The target is a Fido domain-containing protein from the PVC group of bacteria, and the sequence used may be only one domain of it. The binding site is mostly helical, a hydrophobic patch bordered by glutamates.

Target sequence: MEQPAFLTWELMVVLHRISLEEWGGIDGVRDRAGLESALGSAENVFFYGGGDLHEIAAAYAFHLAESQGFLDGNKRTAIACATTFLEFNGCIDHAEDLVLYDAMIAIARQEMDKAGLAAVLRAQFPRR

Starting nanobody: EVQLVESGGGLVQAGGSLRLSCVASGITSEIYFMAWYRQPPGNERDWVATIHRNRLYYADSVKGRFTVSRDNAKNTLYLQMNSLEPEDTATYYCWDGIRNIWGQGTLVTVSS

Predicted complex (target, then binder):
Amino acid sequence: MEQPAFLTWELMVVLHRISLEEWGGIDGVRDRAGLESALGSAENVFFYGGGDLHEIAAAYAFHLAESQGFLDGNKRTAIACATTFLEFNGCIDHAEDLVLYDAMIAIARQEMDKAGLAAVLRAQFPRR
Amino acid sequence: EVQLVESGGGLVQAGGSLRLSCVASGITSEIYFMAWYRQPPGNERDWVATIHRNRLYYADSVKGRFTVSRDNAKNTLYLQMNSLEPEDTATYYCWDGIRNIWGQGTLVTVSS
């Protein structure tokens, strides 16, 4: 697999601002190192794990939400990052409104793991 | 290969207006995710505005004064800046969020 176009810090921050504009919340970074670590963890799925696009996207969503690195909007930003990564890398957006948010709630309740989230993302963002 | 070239900067009096252009060469698809940033002298680069899909987003400091638009036929992103204040003085940069590519910048100076 060719190297995917990975998310940058700047793109993540813009997606966070978009999330706050749509859903509300307080702007701000609580833990910059945690956010940087989350971005790197997702890249490592490709470089060290041999993961596909959906496994990388699931790692973005999982680690960004778990970092709690923003003051507000961590789950929605995590979703936006994962879905934007998939779109940038050639996947088609067939997502239903609440499916991804419900998956993030299941992650937070430890009822779903990263592999489960990757499966949800495969169903919602098939490759073109 | 994609290149971004900003233009339209210059000196303007407070209360005045300017329109910045960012021409994206080498893009074969529509403008999808782009932003304007600015770097005031001696400061870090600050986000100004974003177009994402068909939605527009603005920093609080520019809401109501600045407007982003695009012309897909010309592969050009615009920033219309009205009611300019000395605090708007900065080098303005165009950014392609998909490819993480920056333009060279265009200087806007707002005098009182």

Both chains are numbered sequentially, so nanobody positions follow no antibody scheme. All structures and outcomes here are computed rather than measured, with changes in binding reflecting how a structure predictor scores each interface.

At the outset, nanobody residues F33 and W95 cover a patch formed by target L11, V14, L15 and F88. CDR2 reaches toward target E21, E22 and E87, while the end of CDR3 meets T8 in a target loop. Every swap is in the nanobody, and each mutant is compared with its parent, the best design up to that point.

The mutant carrying F33G and R53E is predicted to be damaging. In the parent, F33 of CDR1 rests against target L11, V14, L15, T84 and F88, and R53 of CDR2 forms a salt bridge with target E87. The mutant cannot be placed reliably, perhaps because glycine leaves the patch bare while glutamate faces a like charge.

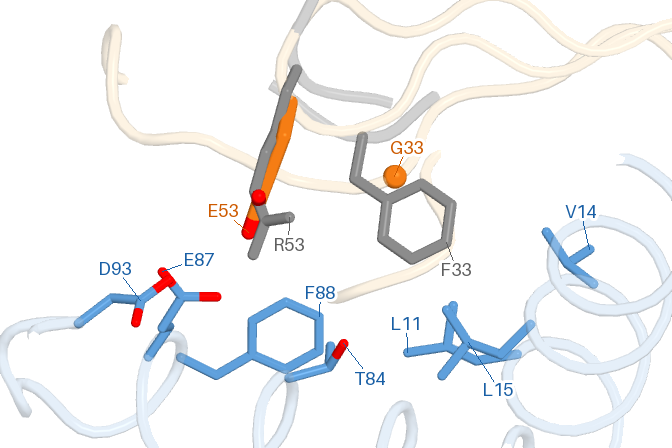
F33G and R53E near target L11, F88 and E87, with old side chains gray, new ones orange and target residues blue. Dashes in these pictures mark polar contacts in a single prediction; the description keeps to bonds found in a majority of the models.

With W95N, computed binding goes down. The CDR3 tryptophan lies across target E10, L11 and V14, and this swap alone leaves the binding mode uncertain. A small polar amide probably cannot replace so broad a nonpolar surface.

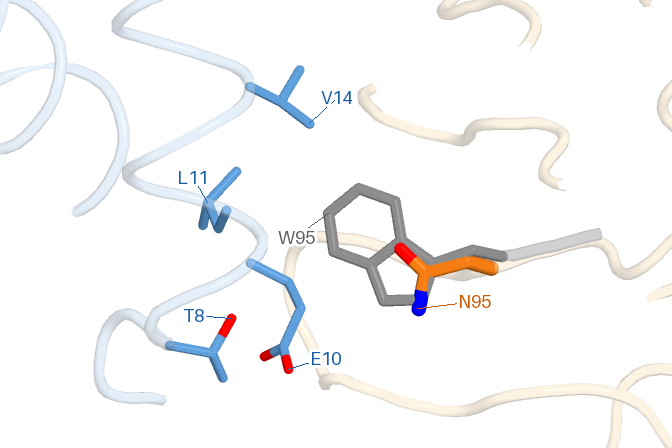
W95N beside target E10, L11 and V14.

T50V with Y57Q, both in CDR2, is inferior by the score. T50 touches target V14, while Y57 lies along target I18, E21 and E22 and hydrogen-bonds to E22. No dependable complex emerges. Losing the ring is the more drastic change, but the swaps are not separated.

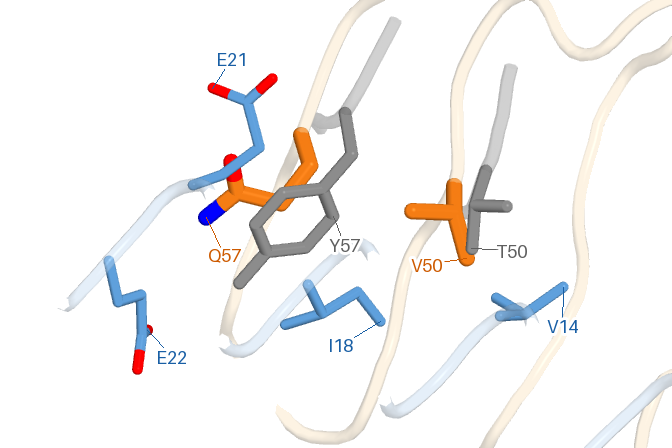
T50V and Y57Q near target V14, I18 and E22.

Combining Y32V, F33M, R53Y and G97E lowers computed binding, and the model settles on no clear arrangement. The swaps remove two CDR1 rings from beside target F88 and the charge that pairs with target E87. They also put an acid in CDR3 near target L11. Any of these could contribute.

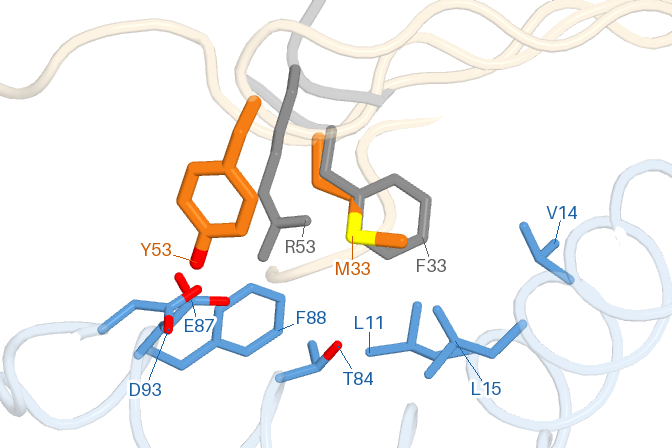
F33M and R53Y near target L11, E87 and F88.

The CDR3 swap I98R is predicted to be highly advantageous. Isoleucine simply leans on target F88, whereas arginine keeps that contact and adds a hydrogen bond to the F88 backbone. Its long stem and polar tip seem to let it use both parts of one residue. This mutant becomes the parent.

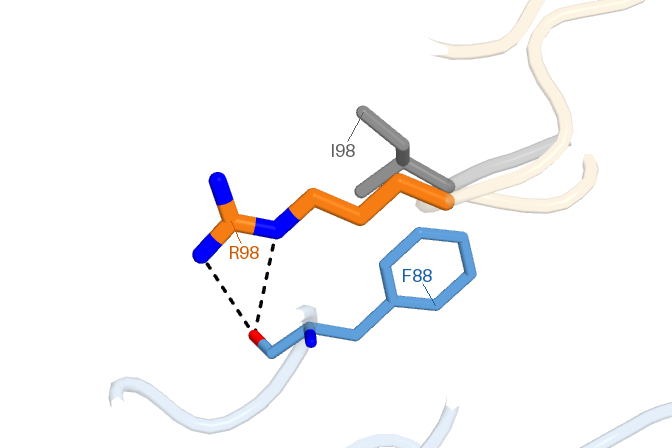
I98R beside target F88.

With F33Y, R55K, Y57M and G97Y, computed binding falls. Y97 reaches target L11, V14 and F88, but Y33 retains only F88, and neither K55 nor M57 preserves its predecessor's polar bond to target E22. The backbone bond from R98 and the salt bridge from framework K63 to target E21 also vanish. The new ring may displace better contacts than it makes.

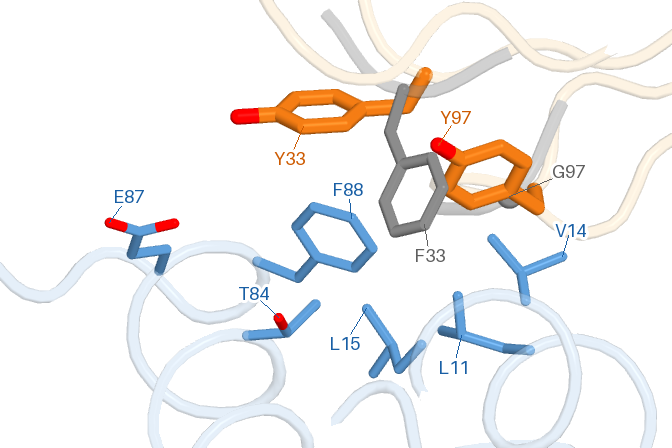
F33Y and G97Y near target L11, V14 and F88.

Y57K together with R98A is far inferior by the score, and the docking becomes unreliable. The pair removes the tyrosine bonded to target E22 and the arginine bonded to target F88, plausibly loosening two sides of the interface at once.

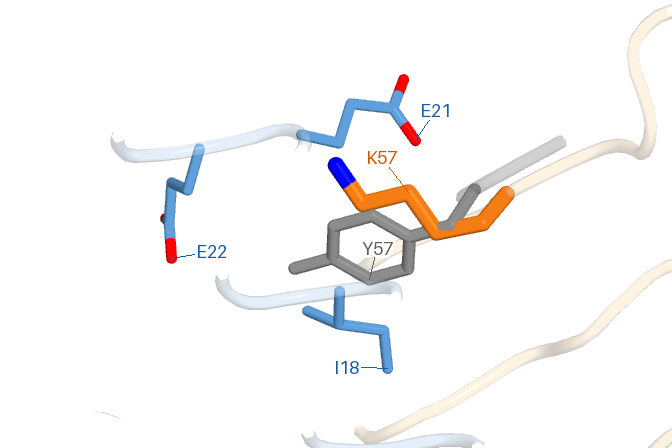
Y57K near target I18, E21 and E22.

Y32F and N100D raise computed binding, and both pass into the parent. Y32, which by now only grazes target E87, gives way to a phenylalanine that rests on target F88. In CDR3, D100 touches target T8 just as asparagine does. The added ring contact may help, but neither swap is tested alone.

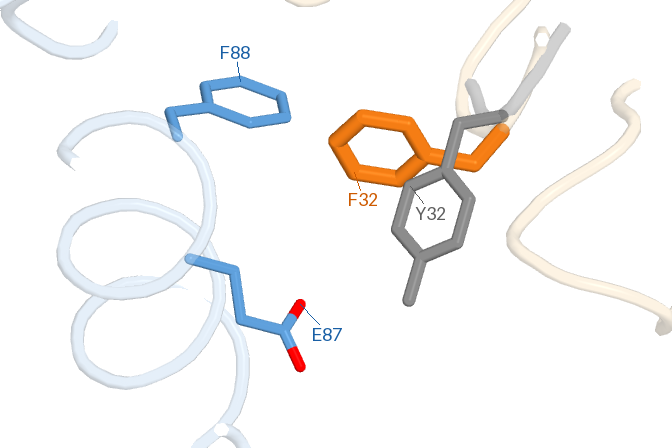
Y32F beside target E87 and F88.

The pair F33Y and D100G is predicted to be severely damaging. Tyrosine keeps target L11, V14 and F88 but loses L15 and T84, and glycine has no lasting contact with the target. A hydroxyl may fit poorly in the nonpolar patch, although the lost contact with target T8 could matter as much.

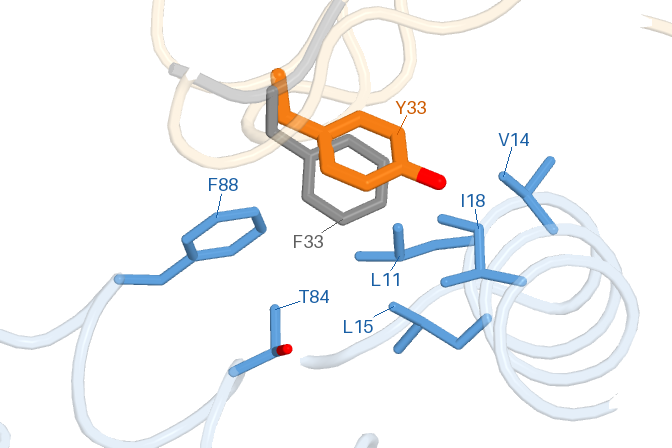
F33Y among target L11, V14, L15 and F88.

When F33Y, Y58F, R98K and D100Y are combined, computed binding drops sharply and no trustworthy placement remains. Y58 in CDR2 only brushes target E21, so suspicion falls on the other positions. Lysine, for example, keeps arginine's charge but may not reproduce its bond to the target backbone.

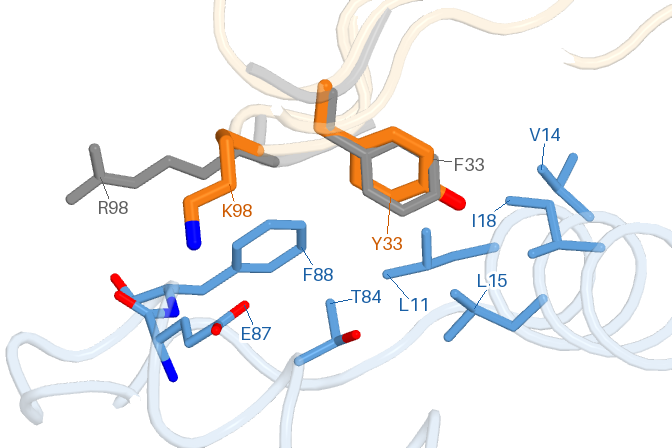
F33Y and R98K laid onto the earlier design's pose, near target L11, L15 and F88.

On its own, D100S is inferior by the score. Serine still touches target T8, so the contacts do not explain the decline. The result does show a predicted preference for aspartate over serine here.

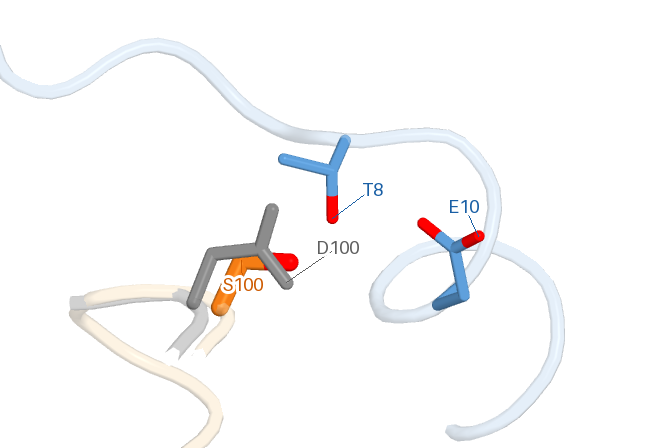
D100S beside target T8 and E10.

F32Y with H52R is predicted to be tolerated, scoring about level with the parent. Y32 hydrogen-bonds to target E87 while retaining F88. In CDR2, R52 replaces a glancing histidine, lies against target L15 and I18, and hydrogen-bonds to target T84. These extra contacts bring no clear gain, and the parent stays.

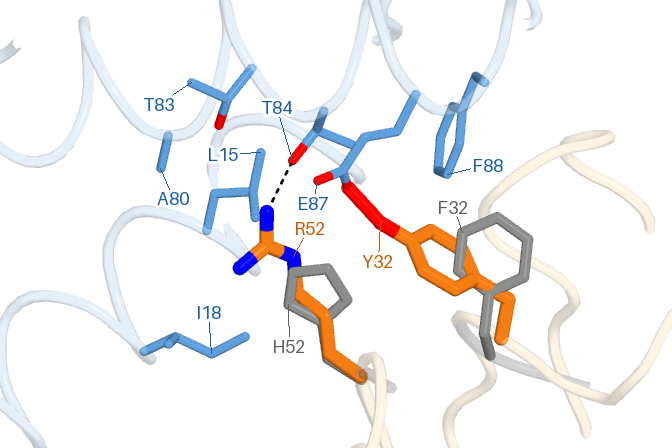
F32Y and H52R near target L15, I18, T84 and E87.

Y58R and D100Y send computed binding steeply down, leaving the complex poorly defined. An arginine near target E21 might seem complementary, but it arrives with a bulky ring in place of the aspartate at target T8. Given the serine result, losing D100 is a plausible contributor.

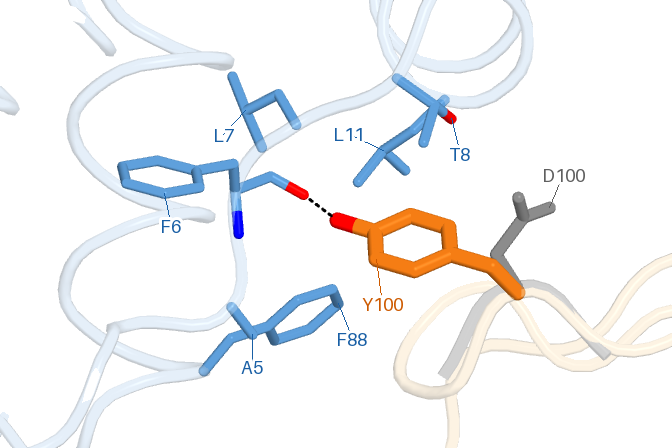
D100Y near target F6, T8 and L11.

The set F32S, R53H, W95M and R98S is much inferior by the score, with no convincing bound structure. It removes two side chains from target F88, the tryptophan over target L11 and V14, and the salt bridges from R53 to target E87 and D93. Earlier mutants point toward W95 and R98, without isolating either here.

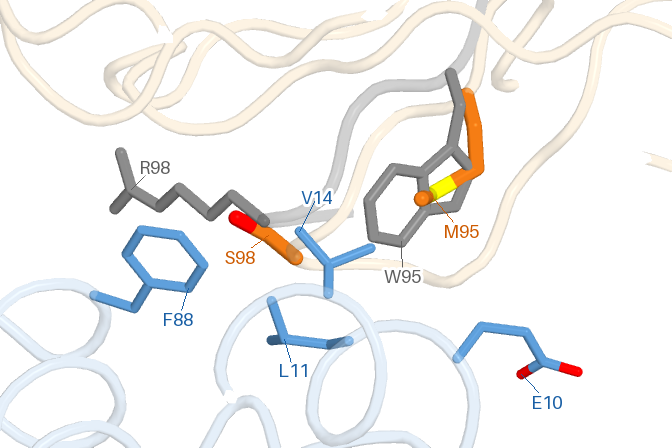
W95M and R98S near target L11, V14 and F88.

F33L plus Y58D leaves computed binding essentially unchanged, and neither is kept. Leucine holds only target L11 and F88, while nanobody H52 gains contact with target I18. D58 sits close to the like-charged target E21 without an evident net cost. Position 33 apparently can do without a ring when it has a branched hydrophobic side chain.

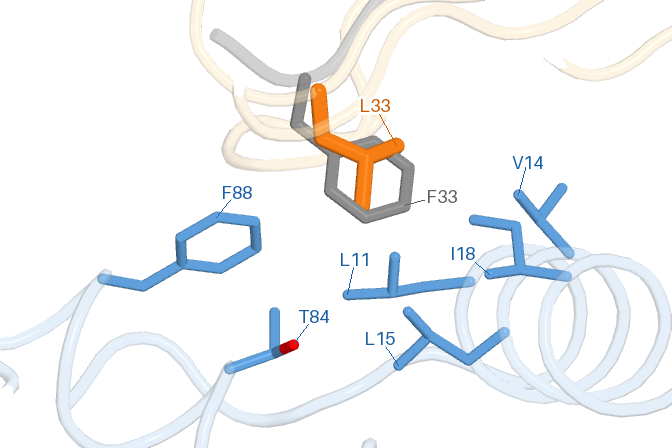
F33L among target L11, V14, L15 and F88.

T50M with R53N is predicted to be damaging. Methionine extends from target V14 to I18, but asparagine gives up the salt bridges to target E87 and D93 and hardly reaches E87. Nanobody Y57 also slips off target E21. The added hydrophobic contact seems not to offset these losses.

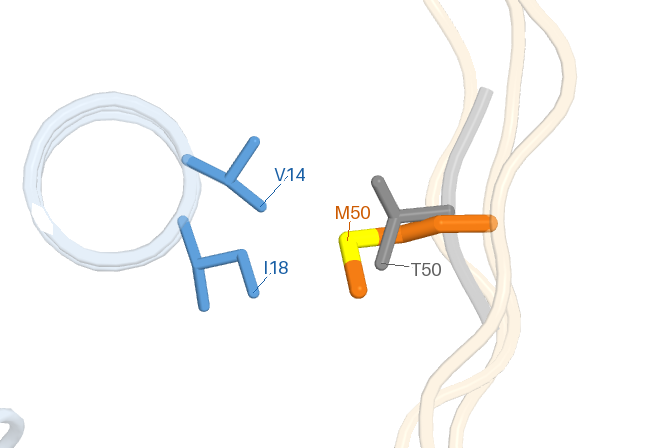
T50M beside target V14 and I18.

With F33W, T50R, R53Y and D100G, computed binding goes down heavily, and the model cannot position the nanobody with confidence. A larger ring and a charge are introduced beside target V14, while the side chains meeting target E87 and T8 are replaced. Crowding is possible, but no single cause can be assigned.

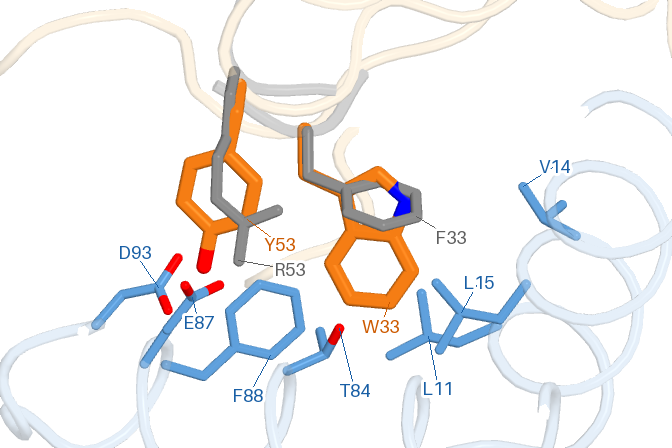
F33W and R53Y laid onto the earlier design's pose, near target V14, E87 and F88.

The mutant with F32Q, R53H, N54D and G97A is superior by the score and becomes the parent. H53 trades the salt bridges for a hydrogen bond to target E87, and Q32 lets go of target F88. Position 54 in CDR2 stays clear of the target, and A97, like glycine, only skims target L11 and F88. Nanobody H52 gains target I18, while Y57 loses its packing against target E22 but keeps the hydrogen bond. These contacts do not readily explain the gain, though they suggest that neither a ring at 32 nor arginine at 53 is required.

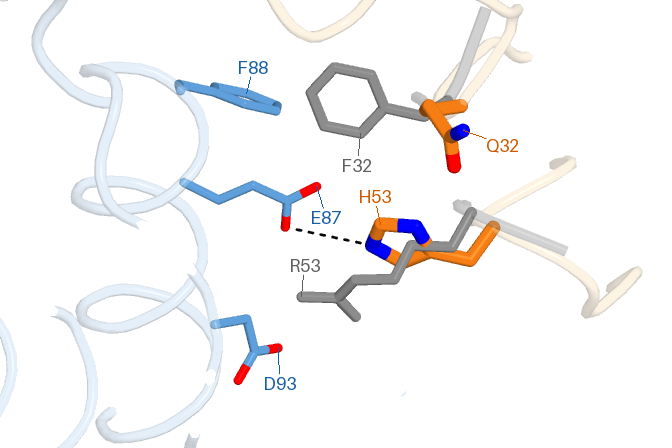
F32Q and R53H near target E87, F88 and D93.

Y57K with R98L lowers computed binding. Lysine keeps target I18 and forms a salt bridge with E22 but loses E21, while leucine touches target F88 without bonding to its backbone. Nearby, nanobody F33 gains target T84, A97 settles against F88, and H52 exchanges I18 for a hydrogen bond to E87. The lost backbone bond may outweigh these additions, consistent with the gain from I98R alone.

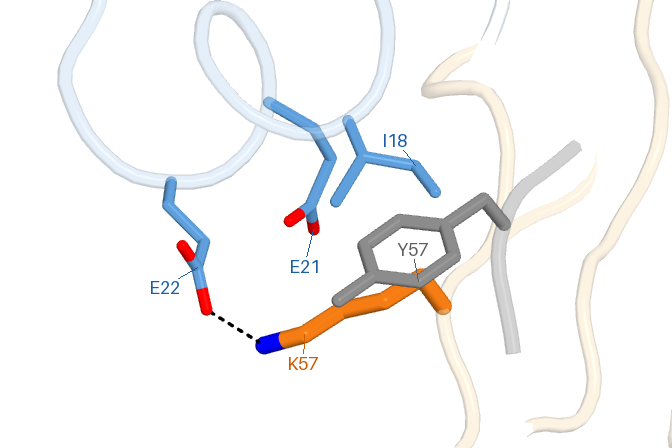
Y57K beside target I18, E21 and E22.

The best design overall therefore carries Y32Q, R53H, N54D, G97A, I98R and N100D. It is far superior to the start by the score, and its interface is predicted with confidence.

Final nanobody: EVQLVESGGGLVQAGGSLRLSCVASGITSEIQFMAWYRQPPGNERDWVATIHHDRLYYADSVKGRFTVSRDNAKNTLYLQMNSLEPEDTATYYCWDARRDIWGQGTLVTVSS

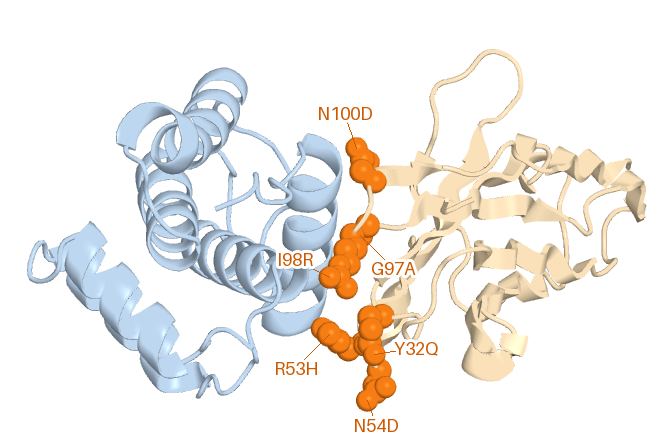
The final complex, with the target pale blue, the nanobody pale orange and side chains that differ from the start as orange spheres.

For this target, the predictions favor a nonpolar center surrounded by well-placed polar groups. Nanobody W95 and F33 cover target L11, V14, L15 and F88, with leucine a possible alternative at 33. The clearest single gain comes from arginine at 98, which both lies against target F88 and bonds to its backbone. Aspartate is favored at 100, beside target T8.

Around the edge, the favored design uses Y57 along target I18 and E21 and bonded to E22, R55 and K63 as partners for target E22 and E21, and a hydrogen-bonding side chain at 53 for target E87. Framework Y37 and W102 meet target E10, and W47 meets target R17, although these positions are untested. Position 32 is comparatively permissive.

The predictions argue against shrinking W95 or replacing R98 or D100. With less certainty, since these swaps come only in combinations, they also disfavor replacing Y57 or putting glycine, tyrosine or tryptophan at 33. Additional contacts alone do not ensure better computed binding, particularly when existing hydrogen bonds are lost.